Redesigning a minibinder for a phage tail assembly protein

The target is a phage tail assembly protein from Azospirillum.

Target sequence: MDNETQTQPDELVIELRKPVELTGKVYPELRLREPTCGEVAAAQKAGGGMVADIILVSLVSGVPKPAVEKIGYRDAKQAVDYLAGFM

Starting binder: SKESINNDEIIDLYMKLQDKIEEKEKQGDKEEKEILIELLTKLHKAAVAGDYEALSKLVKVAEKVIKKD

Predicted structure:
């Protein structure tokens, strides 16, 4: 069993199944890349588990946290799994 | 590598702006929430682009907005 190596694209664009709207702005996708150590630290300091995951997605994508919180779980899990692959 | 600017100060401002956005959404203050979202978006874009001049201005605006109510 070999779990140590995963091939990760440098950027992942996730097209949301249900685009999210916040204050008249529509977020149709998430653009993700490898987070910096500072971003990971800030997300983990703010909370654990899903809270930290949502914050990290927000920091990396630039999508406001309230909008990220509205993303369907299937898409959110894809984003979280991609980011977790760097850690 | 010199890809983007996202130091501790920028991250801290981003996090505080997000807290403010949530607060305004809860209060139903639509106009203030729109202003904060635009500021957050500009801050992120400037950081990604490595635009030091834009970041300097946006940091000042963000600090004022965060300290104000």
């Amino acid at each position: 069993m070999d779990n140590e190596t995963q091939t990760q694209p440098d950027e992942l664009v996730i097209e949301l199944r249900k685009p999210v709207e916040l204050t008249g702005k529509v977020y149709p996708e998430l653009r993700l890349r490898e987070p910096t150590c500072g971003e990971v630290a800030a997300a983990q300091k703010a909370g654990g588990g899903m809270v930290a995951d949502i914050i990290l997605v927000s920091l990396v994508s630039g999508v406001p946290k309230p909008a990220v919180e509205k993303i369907g779980y299937r898409d959110a899990k894809q984003a979280v799994d991609y980011l977790a692959g760097f850690m | 590598s010199k890809e983007s600017i996202n130091n501790d100060e920028i991250i801290d401002l981003y996090m505080k702006l997000q807290d403010k956005i949530e607060e305004k959404e809860k209060q139903g203050d639509k106009e203030e929430k729109e202003i904060l979202i635009e500021l957050l978006t500009k801050l992120h874009k400037a950081a990604v682009a490595g635009d030091y001049e834009a970041l300097s201005k946006l940091v000042k605006v963000a600090e004022k907005v965060i300290k104000k109510d």

All structures and binding effects here are computed predictions, not measurements.

The first mutant swaps binder Gln18 to Asn. In helix 1, the glutamine hydrogen-bonds to target Ser58 and the backbone of Lys65. The predicted outcome is a large improvement in binding, and the swap stays. Asn18 makes the same bonds, so the contacts don't explain the gain, though a shorter amide may fit more easily.

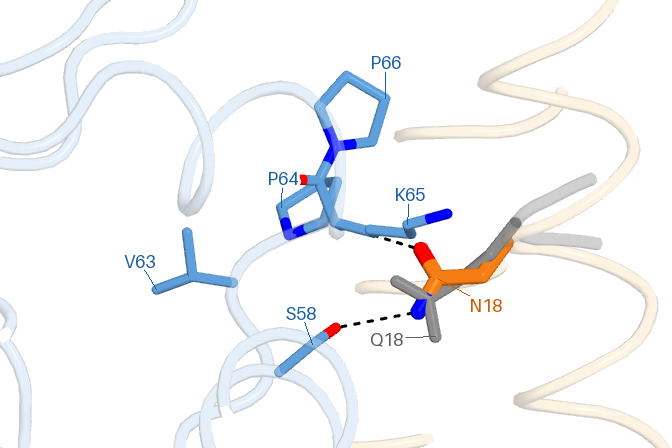
Gln18 to Asn, with the old side chain gray, the new one orange, and target residues including Ser58 and Lys65 blue. In every panel, a dashed line is a polar contact in that particular model; the text counts only contacts that most of the models share.

Next come Ile37 to Val and Val48 to Glu, in helix 2. Ile37 rests on target Leu22 and Pro64, while Val48 has no steady partner. The mutant is classed as strongly enhancing predicted affinity, and both swaps carry forward. Val37 retains Pro64, and Glu48 forms a salt bridge with target Arg33. That charge pair plausibly helps, but neither swap is tested alone.

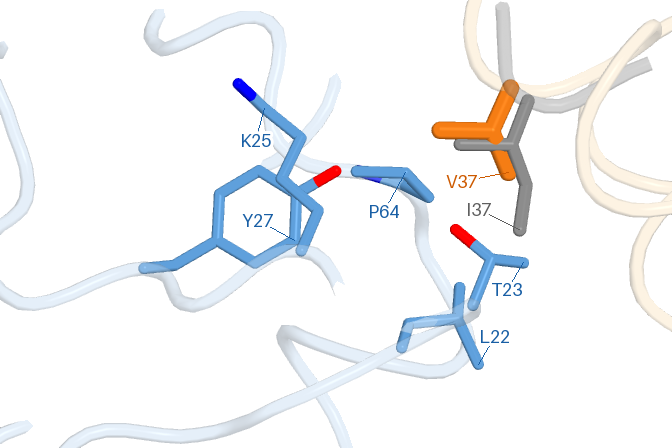
Ile37 to Val, beside target Leu22 and Pro64.

His44 to Gln is paired with Glu48 to Asp. His44 hydrogen-bonds to the target backbone at Leu59, Val60 and Gly62, and Glu48 pairs with target Arg33. This binder is expected to bind far more weakly than the best design so far. Of those bonds, Gln44 keeps only the one to Leu59, and the shorter Asp48 hardly reaches Arg33. Either loss could be responsible.

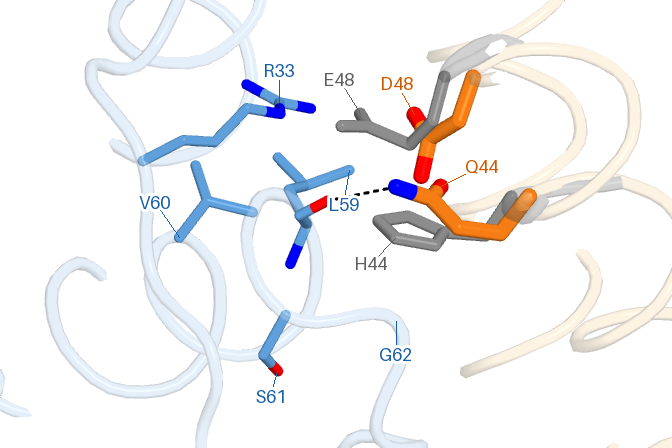
His44 to Gln and Glu48 to Asp, with target Arg33, Leu59, Val60 and Gly62.

Another mutant takes Glu22 to Asp and Glu34 to Asp. Glu22 forms a salt bridge with target Lys65, and Glu34 grazes target Thr23. The thing to know is that this pair weakens the modelled interaction. Asp34 gains a hydrogen bond to Thr23, but Asp22 seems too short for the bridge and remains near the target's negatively charged Glu69.

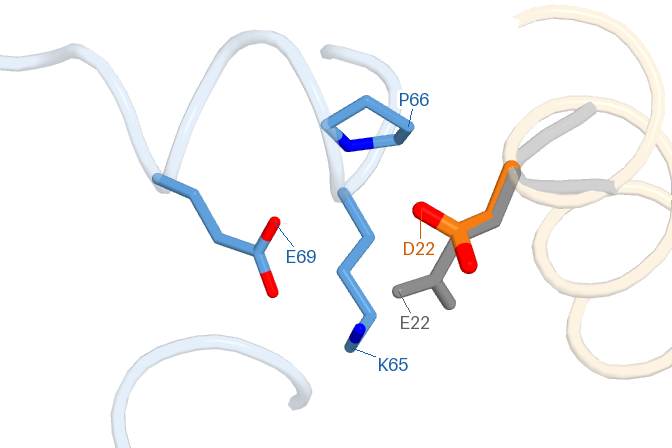
Glu22 to Asp, near target Lys65 and Glu69.

Glu34 to Phe, alone, replaces the side chain that brushes target Thr23. The prediction is essentially no change in affinity, so Glu34 stays. The ring lies against Thr23, a contact that apparently adds little.

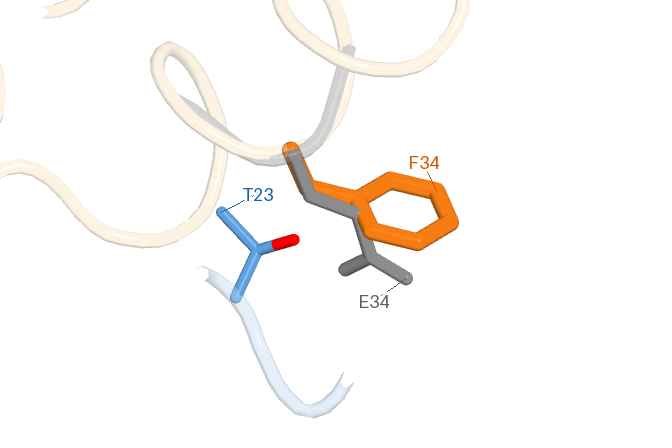
Glu34 to Phe, beside target Thr23.

Met15 to Phe comes with Glu34 to Arg. Met15 nestles against target Ile55 and Leu59, while Glu34 skims Thr23. The computed outcome is a large loss of binding. Phe15 trades Leu59 for target Ala42, Arg34 leans on Thr23, and binder Asn18 loses its bond to target Ser58. The rigid ring may unsettle its neighbours, though the arginine could share the blame.

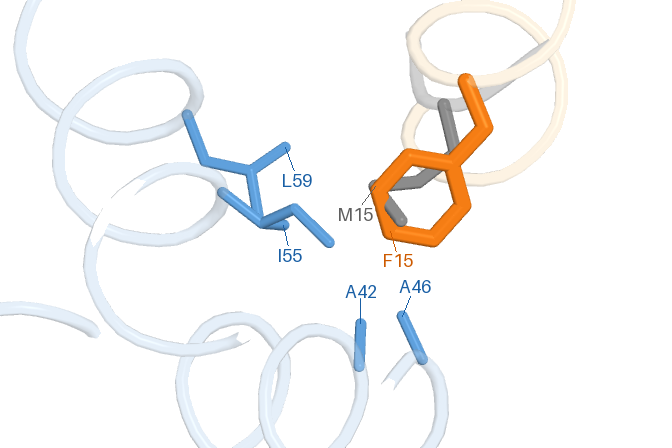
Met15 to Phe, among target Ala42, Ile55 and Leu59.

Glu25 to Asp and Glu48 to Phe alter the binder's salt-bridge partners for target Lys70 and Arg33, respectively. This mutant falls in the class with sharply reduced predicted affinity. Both bridges give way to glancing contacts, probably because aspartate lacks the reach and phenylalanine the charge.

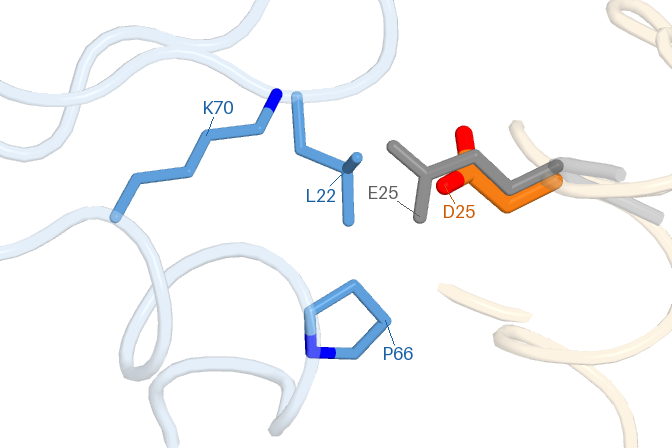
Glu25 to Asp, with target Leu22, Pro66 and Lys70.

Met15 to Gln puts a polar group where methionine meets target Ile55 and Leu59. This binder is predicted to hold about as tightly as the best design so far, and is not kept. Gln15 still touches Leu59, suggesting that a flexible, similarly sized side chain is enough.

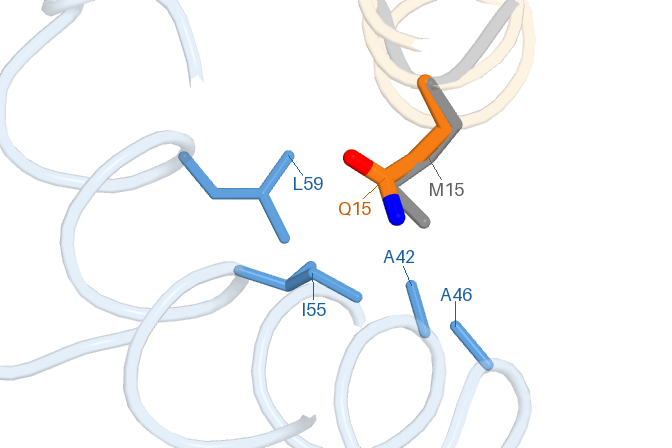
Met15 to Gln, near target Ile55 and Leu59.

Tyr14 to Arg and Asn18 to Tyr change residues that both hydrogen-bond to target Ser58, with Asn18 also bonding to the Lys65 backbone. Together they greatly weaken the predicted interaction. Arg14 bonds to the target's Leu59 backbone instead. Tyr18 keeps the Ser58 bond and covers more surface, but loses the Lys65 bond. Binder Ile21 and Val37 lose contacts too, so the added bulk may shift the helices.

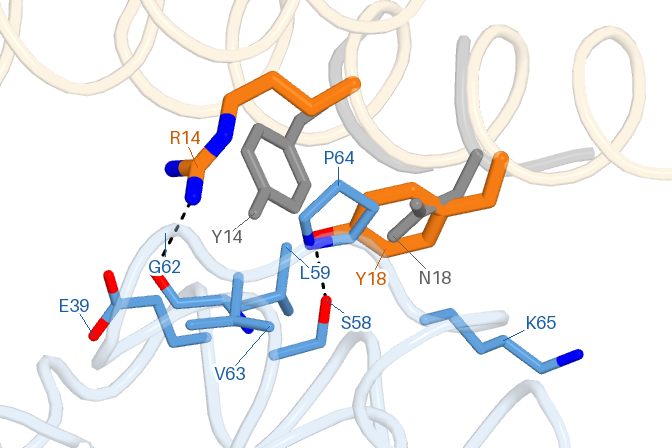
Tyr14 to Arg and Asn18 to Tyr, around target Ser58, Leu59 and Lys65.

Ile21 to Leu reshapes the side chain lying on target Pro66. Computed affinity comes out about the same, and Ile21 remains. Leu21 reaches target Pro64 as well, while binder Val37 moves from Pro64 to target Leu22, perhaps an even trade.

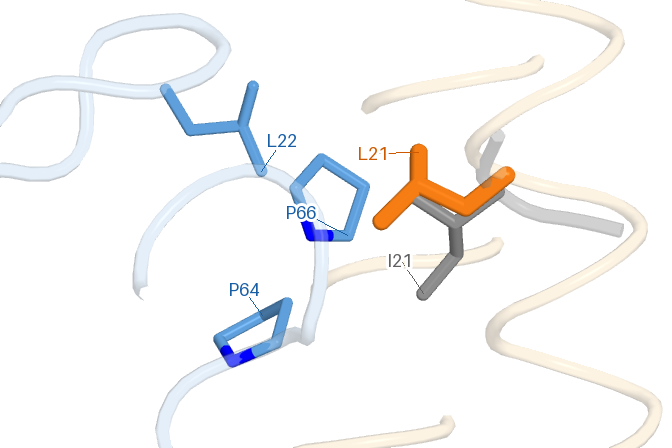
Ile21 to Leu, beside target Pro64 and Pro66.

Ile11 to Leu now accompanies Tyr14 to Arg. Ile11 sits against target Gly38 and Glu39, and Tyr14 against Ser58 and Leu59. The outcome for predicted binding is a loss. Leu11 adds contact with Leu59, but Arg14 again gives up Ser58, and binder His44 loses backbone bonds. Both Arg14 mutants fare poorly, which implicates that swap without isolating it.

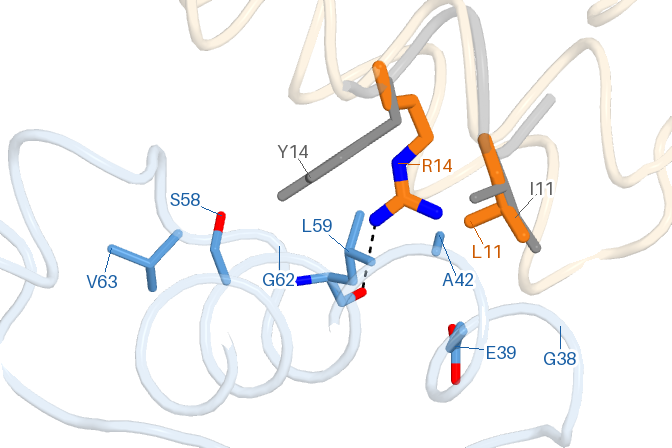
Ile11 to Leu and Tyr14 to Arg, with target Gly38, Glu39, Ser58 and Leu59.

Glu22 to Lys and Glu25 to Tyr replace the acids paired with target Lys65 and Lys70. The predicted classification is strongly affinity-reducing. Lys22 bridges to target Glu69, while Tyr25 touches target Leu22 and hydrogen-bonds to Lys70. These contacts apparently cannot replace the original pairs, perhaps because a positive charge is unwelcome near Lys65.

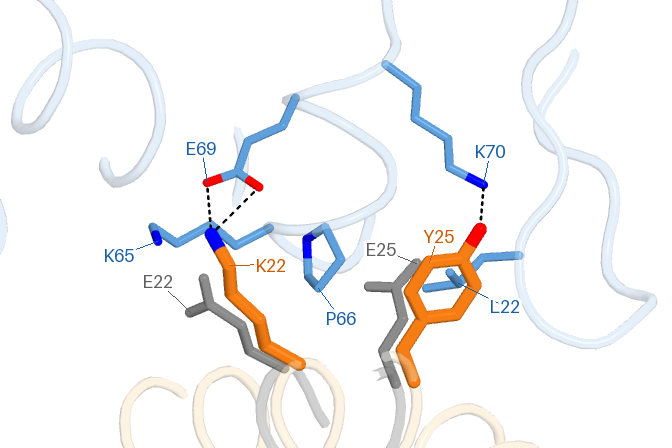
Glu22 to Lys and Glu25 to Tyr, near target Lys65, Glu69 and Lys70.

Glu22 to Leu removes a charge that attracts target Lys65 but also lies near target Glu69. This binder is expected to bind more weakly than the best design so far. Leu22 only grazes target Pro66, and binder Glu25 loses its bridge too. The glutamate's attraction seems to outweigh its repulsion.

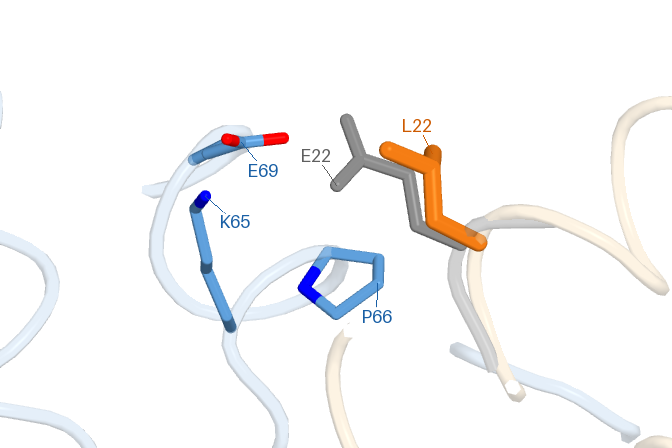
Glu22 to Leu, with target Lys65, Pro66 and Glu69.

Lys33 to Ala is combined with Glu38 to Asp. Lys33 rests on target Thr23, and Glu38 has no lasting contact. What matters is that the pair strengthens the modelled interaction, so both are kept. Ala33 scarcely meets Thr23, while Asp38 forms a salt bridge with target Lys25, a plausible but unisolated source of the gain. Binder Glu25 exchanges target Lys70 for Leu22, so that bridge appears dispensable.

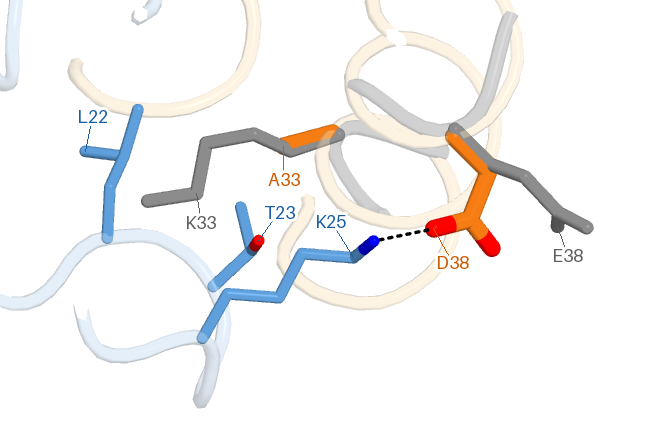
Lys33 to Ala and Glu38 to Asp, beside target Thr23 and Lys25.

Glu34 to Ala and Ser56 to Ala trim a residue now resting on target Thr23 and a helix 3 residue with no steady target contact. The variant shows no real change in predicted affinity, and neither swap is adopted. Ala34 still touches Thr23, which seems undemanding about its partner.

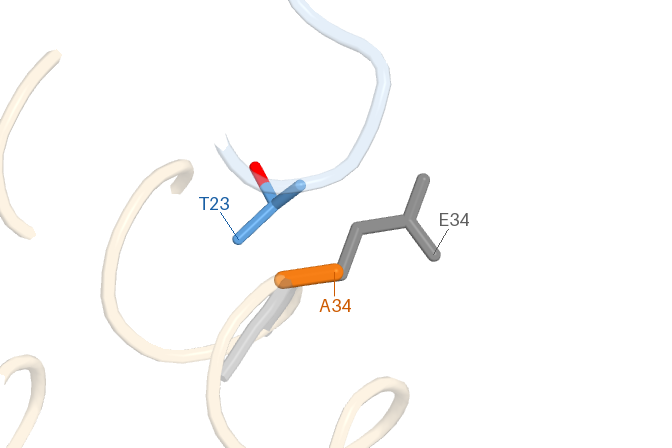
Glu34 to Ala, next to target Thr23.

Ile11 to Thr comes with Val37 to Trp. Ile11 contacts target Gly38 and Glu39, and Val37 now fits among target Thr23, Lys25 and Pro64. The predicted outcome is a large loss of binding. The modelled complex has no reliable arrangement, so contacts cannot explain this, although crowding by tryptophan is a reasonable guess.

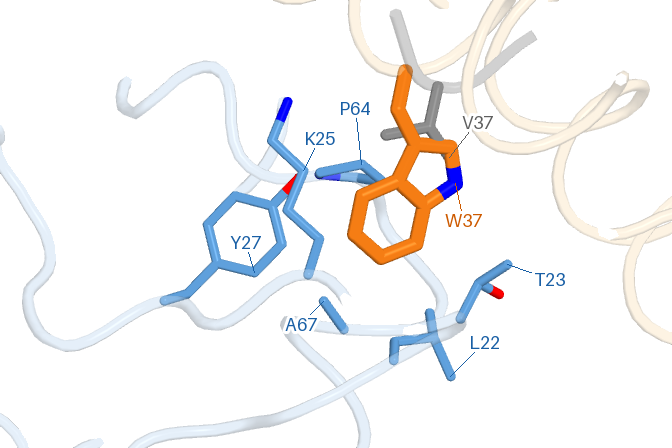
Val37 to Trp, with target Thr23, Lys25 and Pro64.

The best design overall carries Gln18 to Asn, Lys33 to Ala, Ile37 to Val, Glu38 to Asp and Val48 to Glu. Its interface is confidently modelled, and it is predicted to bind far better than the start.

Final binder: SKESINNDEIIDLYMKLNDKIEEKEKQGDKEEAEILVDLLTKLHKAAEAGDYEALSKLVKVAEKVIKKD

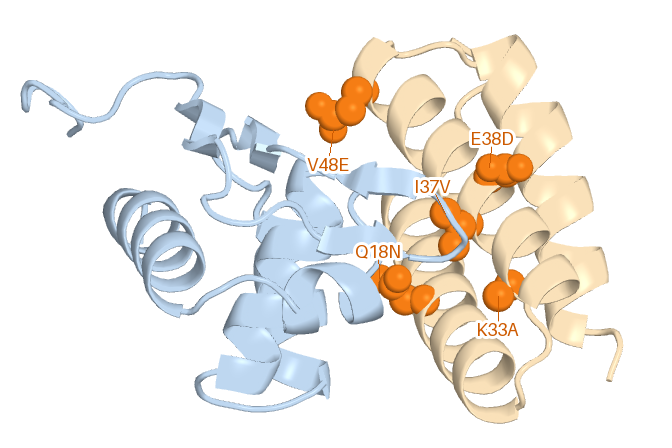
The final complex, with the target pale blue, the binder pale orange and side chains that differ from the start as orange spheres.

For this target, the predictions favor a hydrogen-bonding centre of binder Tyr14, Asn18 and His44, which together read the target from Ser58 to Lys65, largely through its backbone. Around it they favor modest nonpolar side chains at binder positions 11, 21 and 37, and a flexible one at 15. Acids supply the charge pairs: binder Glu22 with target Lys65, Asp38 with Lys25, and Glu48 with Arg33. Binder position 34 appears tolerant.

The predictions argue against shortening or removing the acids at binder positions 22 and 48, replacing Tyr14 or His44, and placing large rings at 15, 18 or 37, though most of these warnings rest on paired swaps.